# A minibinder against a DUF5753 domain-containing protein

The starting design is a 63-residue minibinder with two helices joined by a loop. It lies against a largely helical surface of its target, a DUF5753 domain-containing protein from Oomycota.

Target sequence: MVHYTLAGRVSSEEYAICDRLLDIMAAILPDCQITKLPSRTDRWPNDAAKLMRLYGFNLPTSSNLVISDVAIWTDTGRLLCSDVDTFSTFVGRNYGVQLDLTEAEVLLYIKANVDELRRQEQQAGDMAT

Starting binder: SLRRRARFLSRKIRAYQRRDRAIAKSPDGNSSEAIAKRLRISDILKVLIRHYRRVMREIAAQQ

Computed backbone of the complex, before any changes:
């Protein structure tokens, strides 16, 4: 049993690609759980800082601001990757998964992910009232 | 085992194919949301089928 968590800026290309790779990886593995923690662009710096404090891992920063758009870690809280190239290499090497998306497909996935996050936030707001 | 792996992949392929057909037949099957869901399923199926074919080839090679 392995549990992977993806967190990131929902409107980024890196998040969209890692999201798709993670779905494919989970589909081919019999004992793999995934959790996804998308953040709005205005929330991502604060959300990323909270994750680094909670799990004790480091993400790339510039002038004390997180510059990566994604973070992927395992159930022990150990950071696996903080960029799409490293994650793509990992899934290709370990699981034989390769993903070749056109720019149009990436934009379609970004839109779908942003729309889904907006729906989730609306649902959460409705239940709070 | 290879045979257990093949059964697992076959079950996953059939499940995703059923899901894709259900979206295609739905009243809003041409919506942008439905198109994105079907594209996601298509990407998953391509990889599942590739792995299934590899496993079946390996099973055949053992006989």
């Amino acid at each position: 049993m392995v549990h992977y968590t993806l967190a990131g800026r929902v409107s980024s290309e890196e998040y969209a690609i890692c999201d798709r790779l993670l779905d494919i990886m989970a589909a081919i593995l019999p004992d793999c759980q995934i959790t996804k923690l998308p953040s709005r662009t205005d929330r991502w710096p604060n959300d990323a800082a909270k994750l680094m404090r909670l799990y004790g891992f480091n993400l790339p920063t510039s002038s004390n601001l997180v510059i990566s758009d994604v973070a992927i870690w395992t159930d022990t809280g150990r950071l696996l990757c903080s960029d799409v190239d490293t994650f793509s290499t990992f899934v290709g090497r370990n699981y034989g998964v390769q993903l070749d998306l056109t720019e149009a497909e990436v934009l379609l996935y970004i839109k779908a992910n942003v729309d889904e996050l907006r729906r989730q936030e609306q649902q959460a707001g409705d239940m709070a009232t | 085992s290879l045979r257990r792996r093949a059964r697992f992949l076959s079950r996953k392929i059939r499940a995703y194919q059923r899901r894709d057909r259900a979206i295609a037949k739905s009243p809003d099957g041409n919506s942008s949301e439905a198109i994105a869901k079907r594209l996601r399923i298509s990407d998953i199926l391509k990889v599942l089928i590739r792995h299934y074919r590899r496993v079946m080839r390996e099973i055949a090679a053992q006989q």

All structures and binding effects described here are computed, and none is measured.

On the binder's first helix, F8 rests against target I28, L29 and P30, K12 and Y16 lie on target A27, and R5 hydrogen-bonds to the backbone of I28. On the second helix, I44 and V47 cover target I24, L48 meets I28, and A36, L39 and D43 face the patch formed by target L99, E105, L108 and Y109. Binder R40 forms salt bridges with target D19 and D23, and binder E33 pairs with target R119.

Each mutant is made from, and compared with, the best design so far, called the parent sequence.

## 1. H51F

The H51F variant is predicted to bind the target better. On the second helix, H51 only grazes target I28, Y95 and G96, whereas phenylalanine settles against I28 and G96. A nonpolar ring probably suits this spot, where an aliphatic side chain adjoins a glycine that leaves room for a close approach. Binder K12 loses its contact with target A27, but the gain stands, and H51F enters the parent sequence.

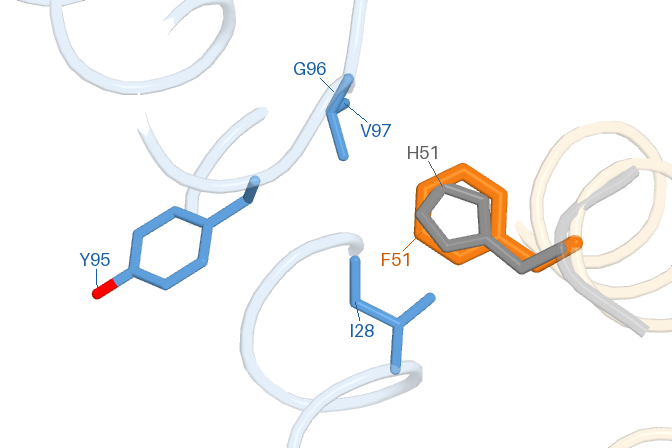
H51F beside target I28, Y95, G96 and V97, with the old side chain in gray, the new one in orange and target residues in blue. Dashes in these pictures mark polar contacts in a single prediction; only those that persist from model to model count as bonds in the text.

## 2. F51Y

In mutant F51Y, predicted target binding is diminished. Tyrosine stays on target I28 and adds a hydrogen bond to the backbone of Y95, but gives up the packing on G96. The new bond apparently does not repay that loss and the cost of drawing a hydroxyl out of water. F51 stays.

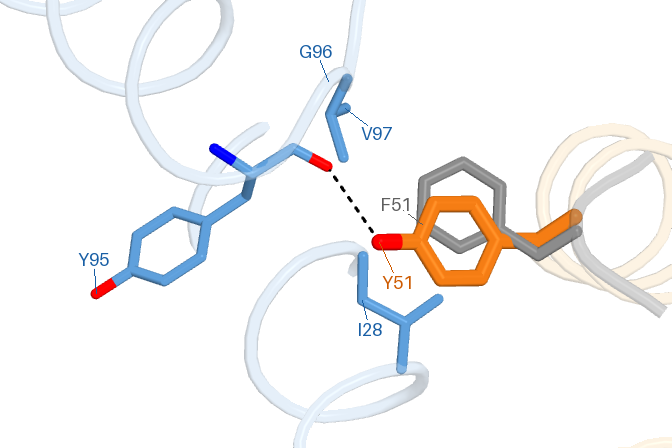
F51Y with target I28, Y95, G96 and V97.

## 3. R5K/F8R/I44V

With R5K/F8R/I44V present, the binder's hold on the target is expected to loosen. R8 hydrogen-bonds to the backbone of target I28, but no longer covers I28 and P30 as the ring did. K5 drops the faint contact of R5, while V44 still reaches target I24. Binder R40 also loses its salt bridge to target D23. The missing ring is a plausible cause, though the replacements are not separated. None is kept.

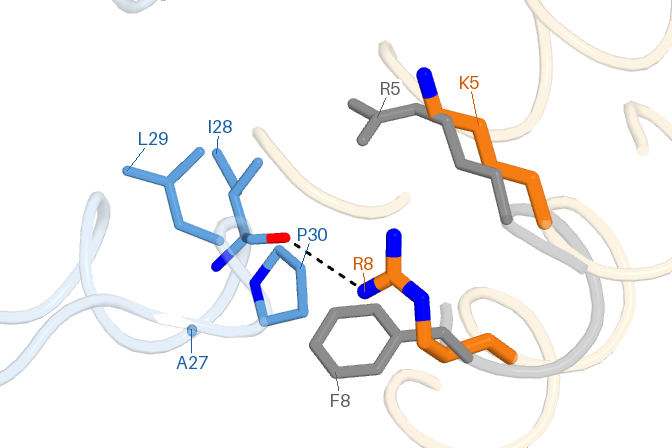
F8R and R5K with target A27, I28, L29 and P30.

## 4. F51M

Predicted binding strength for the F51M variant is lower than for the parent sequence. Methionine keeps the contact with target I28 but misses G96, and new polar contacts from binder R40 to target D19 and N113 do not compensate. Hydrophobicity alone seems insufficient here, and the flat, rigid face of phenylalanine may matter. F51 is retained.

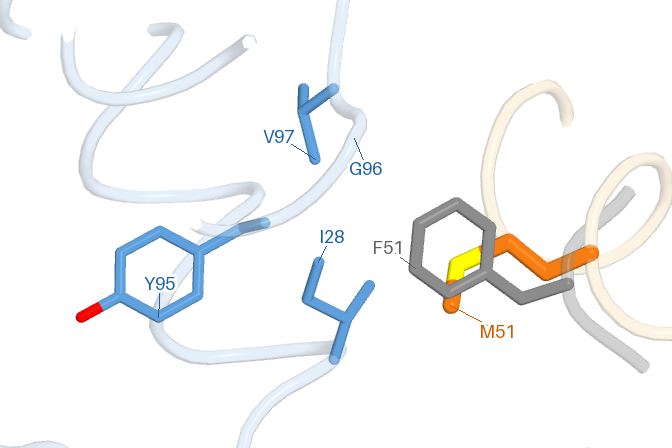
F51M with target I28, Y95, G96 and V97.

## 5. I44W

With I44W, the modelled association with the target deteriorates sharply. I44 sits on target I24 in the middle of the interface. The tryptophan mutant yields no reliable bound arrangement, so its contacts cannot be described. The likeliest inference is that the large indole has no room between the two proteins. The parent sequence keeps I44.

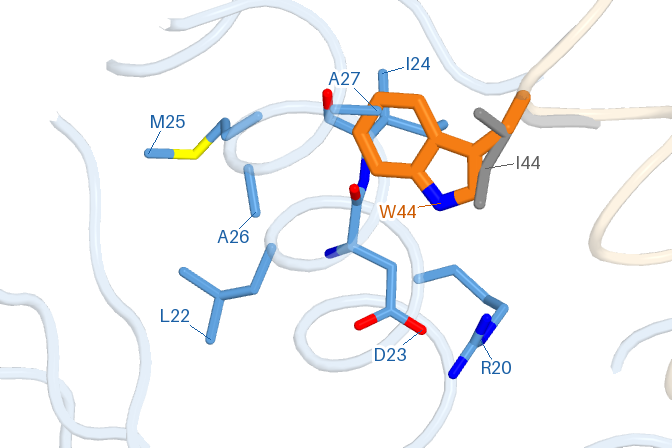
I44W laid onto the earlier design's pose, with target R20, L22, D23, I24, M25, A26 and A27.

## 6. R40L/D43G/F51W

The R40L/D43G/F51W variant, set against the parent sequence, is a much weaker binder in the prediction. L40 lies against target R20 and D23 and keeps the backbone hydrogen bond to Y109, but cannot form the salt bridge to D23. G43 loses the hydrogen bond to target Y109 and only brushes I24, and glycine also tends to destabilize helices. W51 contacts target I28 without G96. Any of these could contribute, and all are discarded.

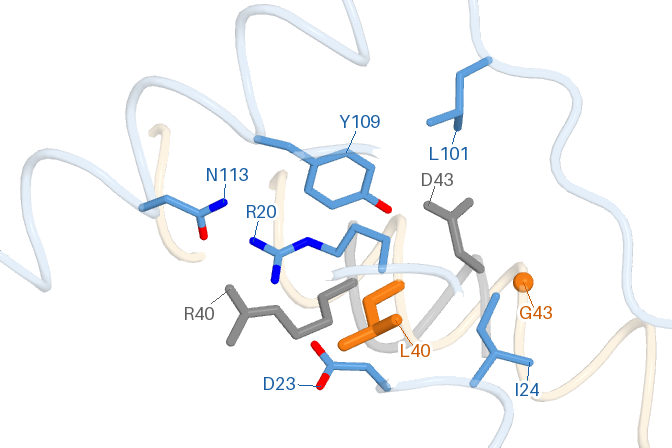
R40L and D43G with target R20, D23, I24, L101, Y109 and N113.

## 7. L39I

The L39I variant is predicted to bind the target less well. Leucine packs against target E105 and Y109, with a backbone hydrogen bond to Y109. Isoleucine shifts to L108 and Y109, losing both the E105 contact and that bond. Branching next to the backbone probably changes how the helix seats, and a new salt bridge from binder D43 to target R20 does not make up for it. L39 stays.

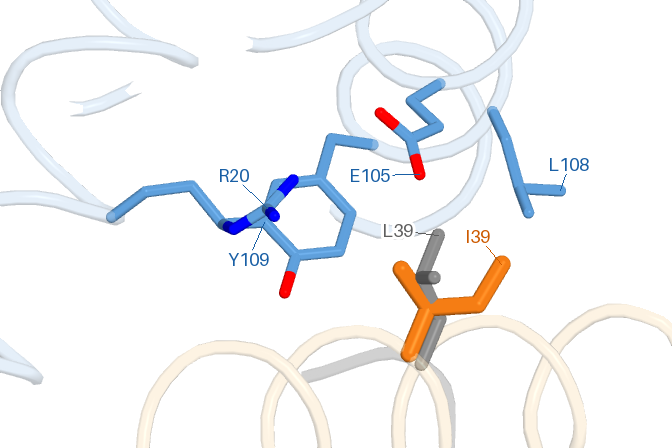
L39I with target R20, E105, L108 and Y109.

## 8. Y16Q/V47A/F51Q

In mutant Y16Q/V47A/F51Q, computed target binding is reduced. Q16 leaves target A27, while A47 still touches I24 with a smaller side chain. Q51 stays on target I28 and hydrogen-bonds to the backbone of Y95 and G96, in place of packing on G96. Binder R40 loses its bonds to target D23 and Y109 but gains one to N113. The result echoes F51Y, although position 51 cannot be singled out. The parent sequence is unchanged.

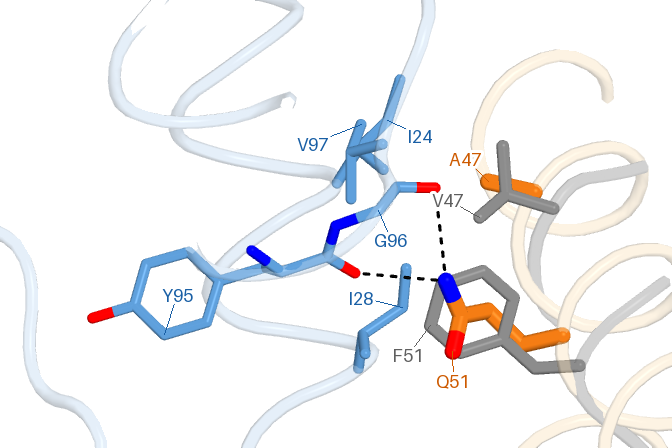
F51Q and V47A with target I24, I28, Y95, G96 and V97.

## 9. F8L

Provided F8L is present, the binder's hold is expected to loosen greatly. F8 spans target I28 and P30, whereas leucine makes no lasting contact, and new contacts from binder K12 to target A27 do not rescue it. This single replacement points to F8 as an anchor for the first helix. Aromatic rings pack well on proline, and leucine probably lacks the necessary reach and flat surface. F8 is kept.

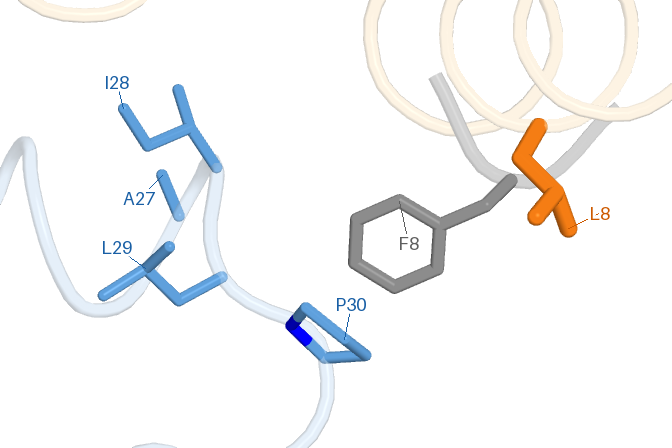
F8L with target A27, I28, L29 and P30.

## 10. Y16H

Predicted binding strength for the Y16H variant is about level with the parent sequence. Tyrosine lies on target A27, while histidine only skims it and binder K12 moves into contact there. This edge of the interface seems tolerant, perhaps because K12 can cover the same residue. With no clear gain, Y16 remains.

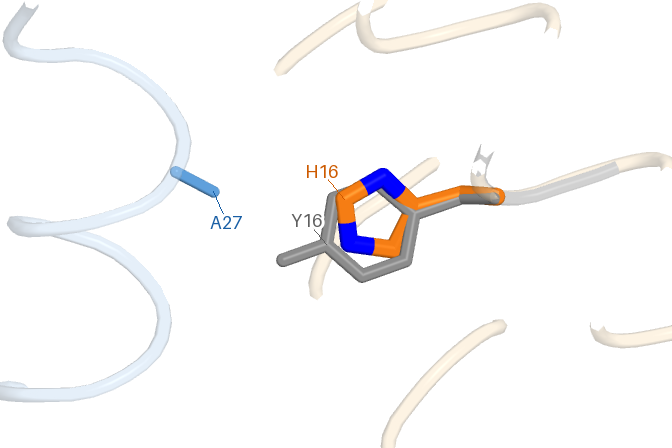
Y16H with target A27.

## 11. D43H

With D43H, the modelled association with the target improves greatly. Aspartate offers only a hydrogen bond to target Y109. Histidine keeps that bond, adds one to E105, and packs among L99, L101, E105 and Y109. Its ring plausibly fills a partly hydrophobic recess while satisfying the polar rim, and it removes a negative charge near E105. The gain comes even though binder R40 loses its salt bridge to target D23. D43H joins H51F in the parent sequence.

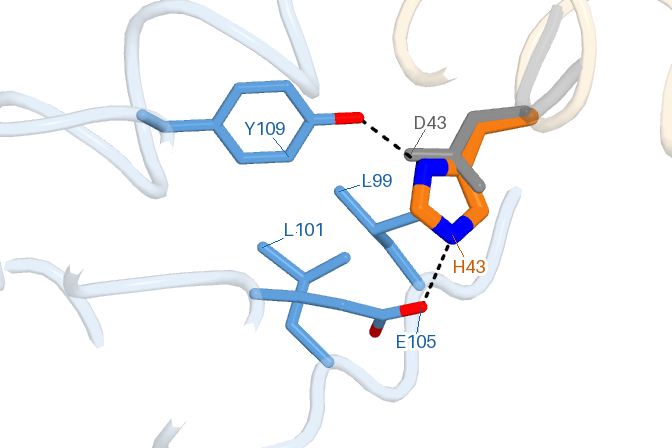
D43H with target L99, L101, E105 and Y109.

## 12. L9Y/G29A/S32V

The L9Y/G29A/S32V variant, set against the parent sequence, is predicted to be a stronger binder. V32 packs against target K111, which serine only grazes, and nearby binder A36 gains contact with target L108. Y9 just reaches target I28, unlike L9. Position 29, in the loop, has no steady target contact before or after, though alanine may stiffen it. The credit cannot be divided, and all three replacements are carried forward.

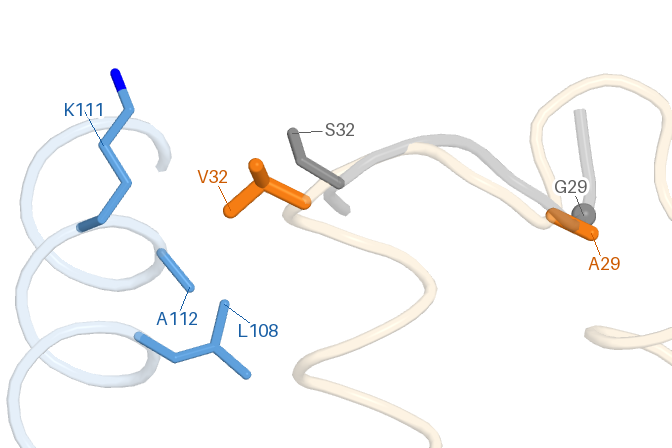
S32V and G29A with target L108, K111 and A112.

## 13. R4E/F8Y/Y9F

The R4E/F8Y/Y9F variant is predicted to bind the target about equally. Y8 preserves the ring contacts with target I28 and P30 and adds a hydrogen bond to the backbone of A27. F9 rests more fully on I28 than Y9 does, and position 4 stays clear of the target. The added contacts bring no net gain, but the result fits a need for an aromatic ring at position 8. The parent sequence stands.

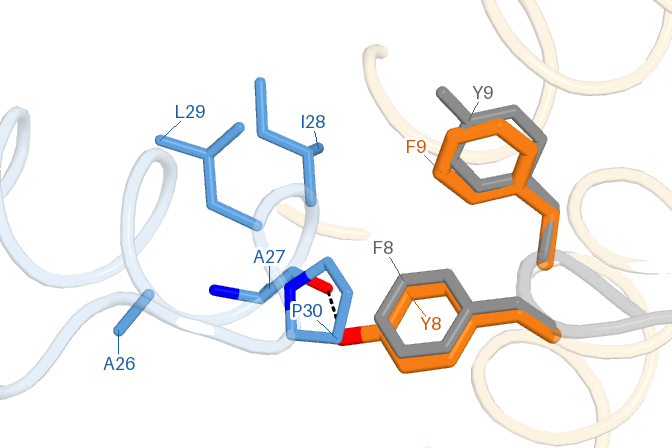
F8Y and Y9F with target A26, A27, I28, L29 and P30.

## 14. Y16D/L39V/H43N

In mutant Y16D/L39V/H43N, predicted target binding is greatly diminished. D16 loses target A27. V39 touches target E105, L108 and Y109 but, like isoleucine, loses the backbone hydrogen bond to Y109. N43 retains the L99 contact and its own hydrogen bond to Y109, yet no longer packs against that tyrosine. The changes at 39 and 43 agree with the earlier single replacements, though their shares are unknown. None is adopted.

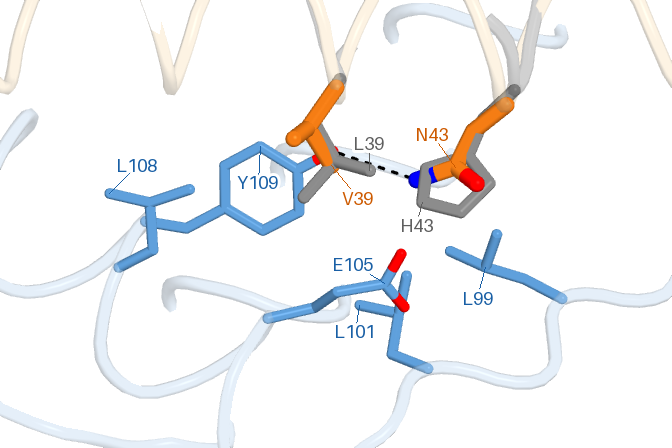
H43N and L39V with target L99, L101, E105, L108 and Y109.

## 15. F8Y/K12V/V32N

With F8Y/K12V/V32N present, the binder's hold is expected to stay about the same. Y8 keeps target P30 and bonds to the backbone of A27, though it slips off I28. V12, like K12, makes only glancing contact. N32 merely brushes target L108 and K111, while binder L48 gains contact with target A27. The packing of V32 on K111 therefore looks dispensable, at least in this combination. The parent sequence is retained.

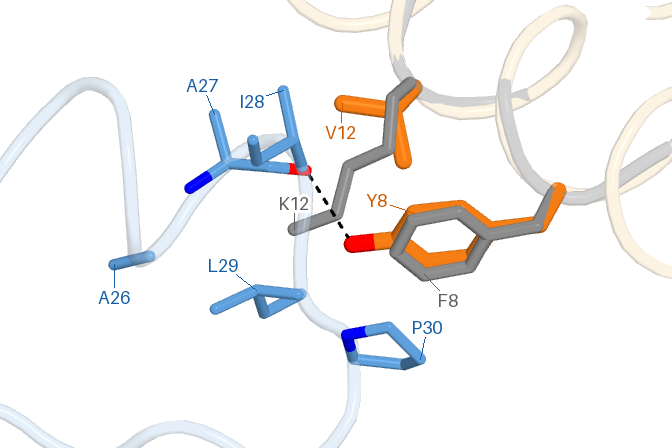
F8Y and K12V with target A26, A27, I28, L29 and P30.

## 16. K12I/E33P/A36L

Predicted binding strength for the K12I/E33P/A36L variant is far lower than for the parent sequence. I12 remains marginal at target A27. P33 removes the salt bridge to target R119, along with a like-charge approach to E116. L36 extends from target L108 to A112, but binder V32 leaves K111 and the distant F8 comes off I28 and P30. Proline in the helix or extra bulk at 36 may tilt the binder off its anchor. These replacements are dropped.

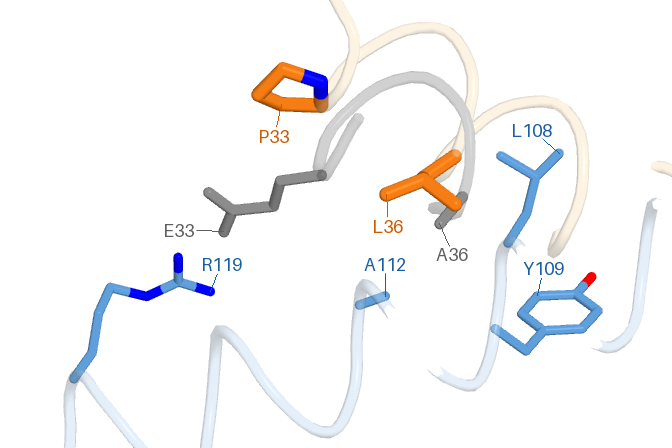
A36L and E33P with target L108, Y109, A112 and R119.

## 17. I49R

With I49R, the modelled association with the target holds about steady. Neither side chain makes lasting target contact from this second-helix position, which probably explains why adding a charge matters so little. I49 stays.

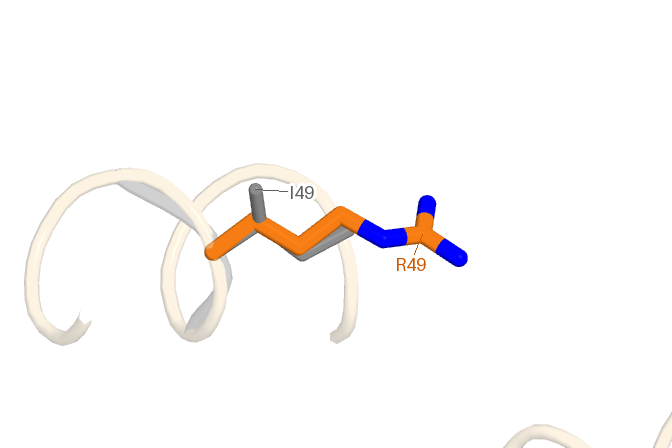
I49R, with no target residue close enough to be drawn.

## The best design and what the target favors

The best design carries L9Y/G29A/S32V/D43H/H51F. It is predicted to bind far better than the starting design, and its interface is modelled with confidence.

Final binder: SLRRRARFYSRKIRAYQRRDRAIAKSPDANSVEAIAKRLRISHILKVLIRFYRRVMREIAAQQ

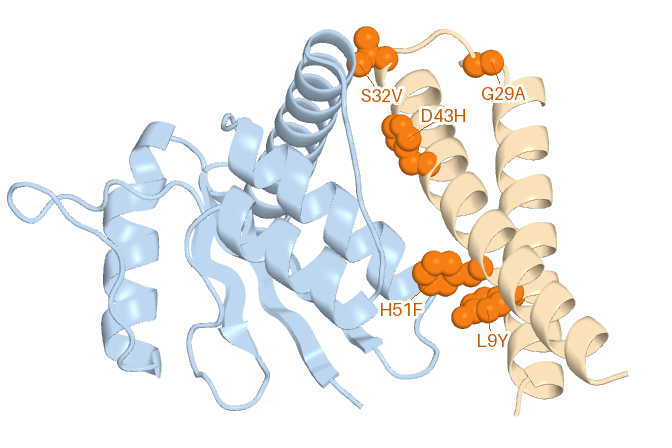
The whole final complex, with the target in pale blue, the binder in pale orange and side chains that differ from the start as orange spheres.

The predictions favor aromatic rings at three binder positions. Position 8 needs a ring against target I28 and P30, with phenylalanine retained and tyrosine tolerated in combinations. Position 43 favors histidine, which both packs against and hydrogen-bonds to target Y109, beside L99. Position 51 favors phenylalanine at target I28, ahead of histidine, tyrosine and methionine.

Between these rings, the modelled interface favors aliphatic side chains of moderate size: L39 on target E105 and Y109, I44 and V47 on I24, and L48 on I28. Binder A36 on target L108 and the salt bridges from binder E33 to R119 and R40 to D23 are reasonable to keep, although none is tested alone. Positions 12, 32 and 49 appear more forgiving, and 16 accepts histidine.

The predictions argue against tryptophan at 44, leucine at 8, beta-branched residues at 39, and a return to aspartate at 43. They also caution against glycine or proline in the second helix, though both appear only in combined mutants. Across these designs, an extra hydrogen bond to the target's backbone is a poor substitute for a well-seated ring.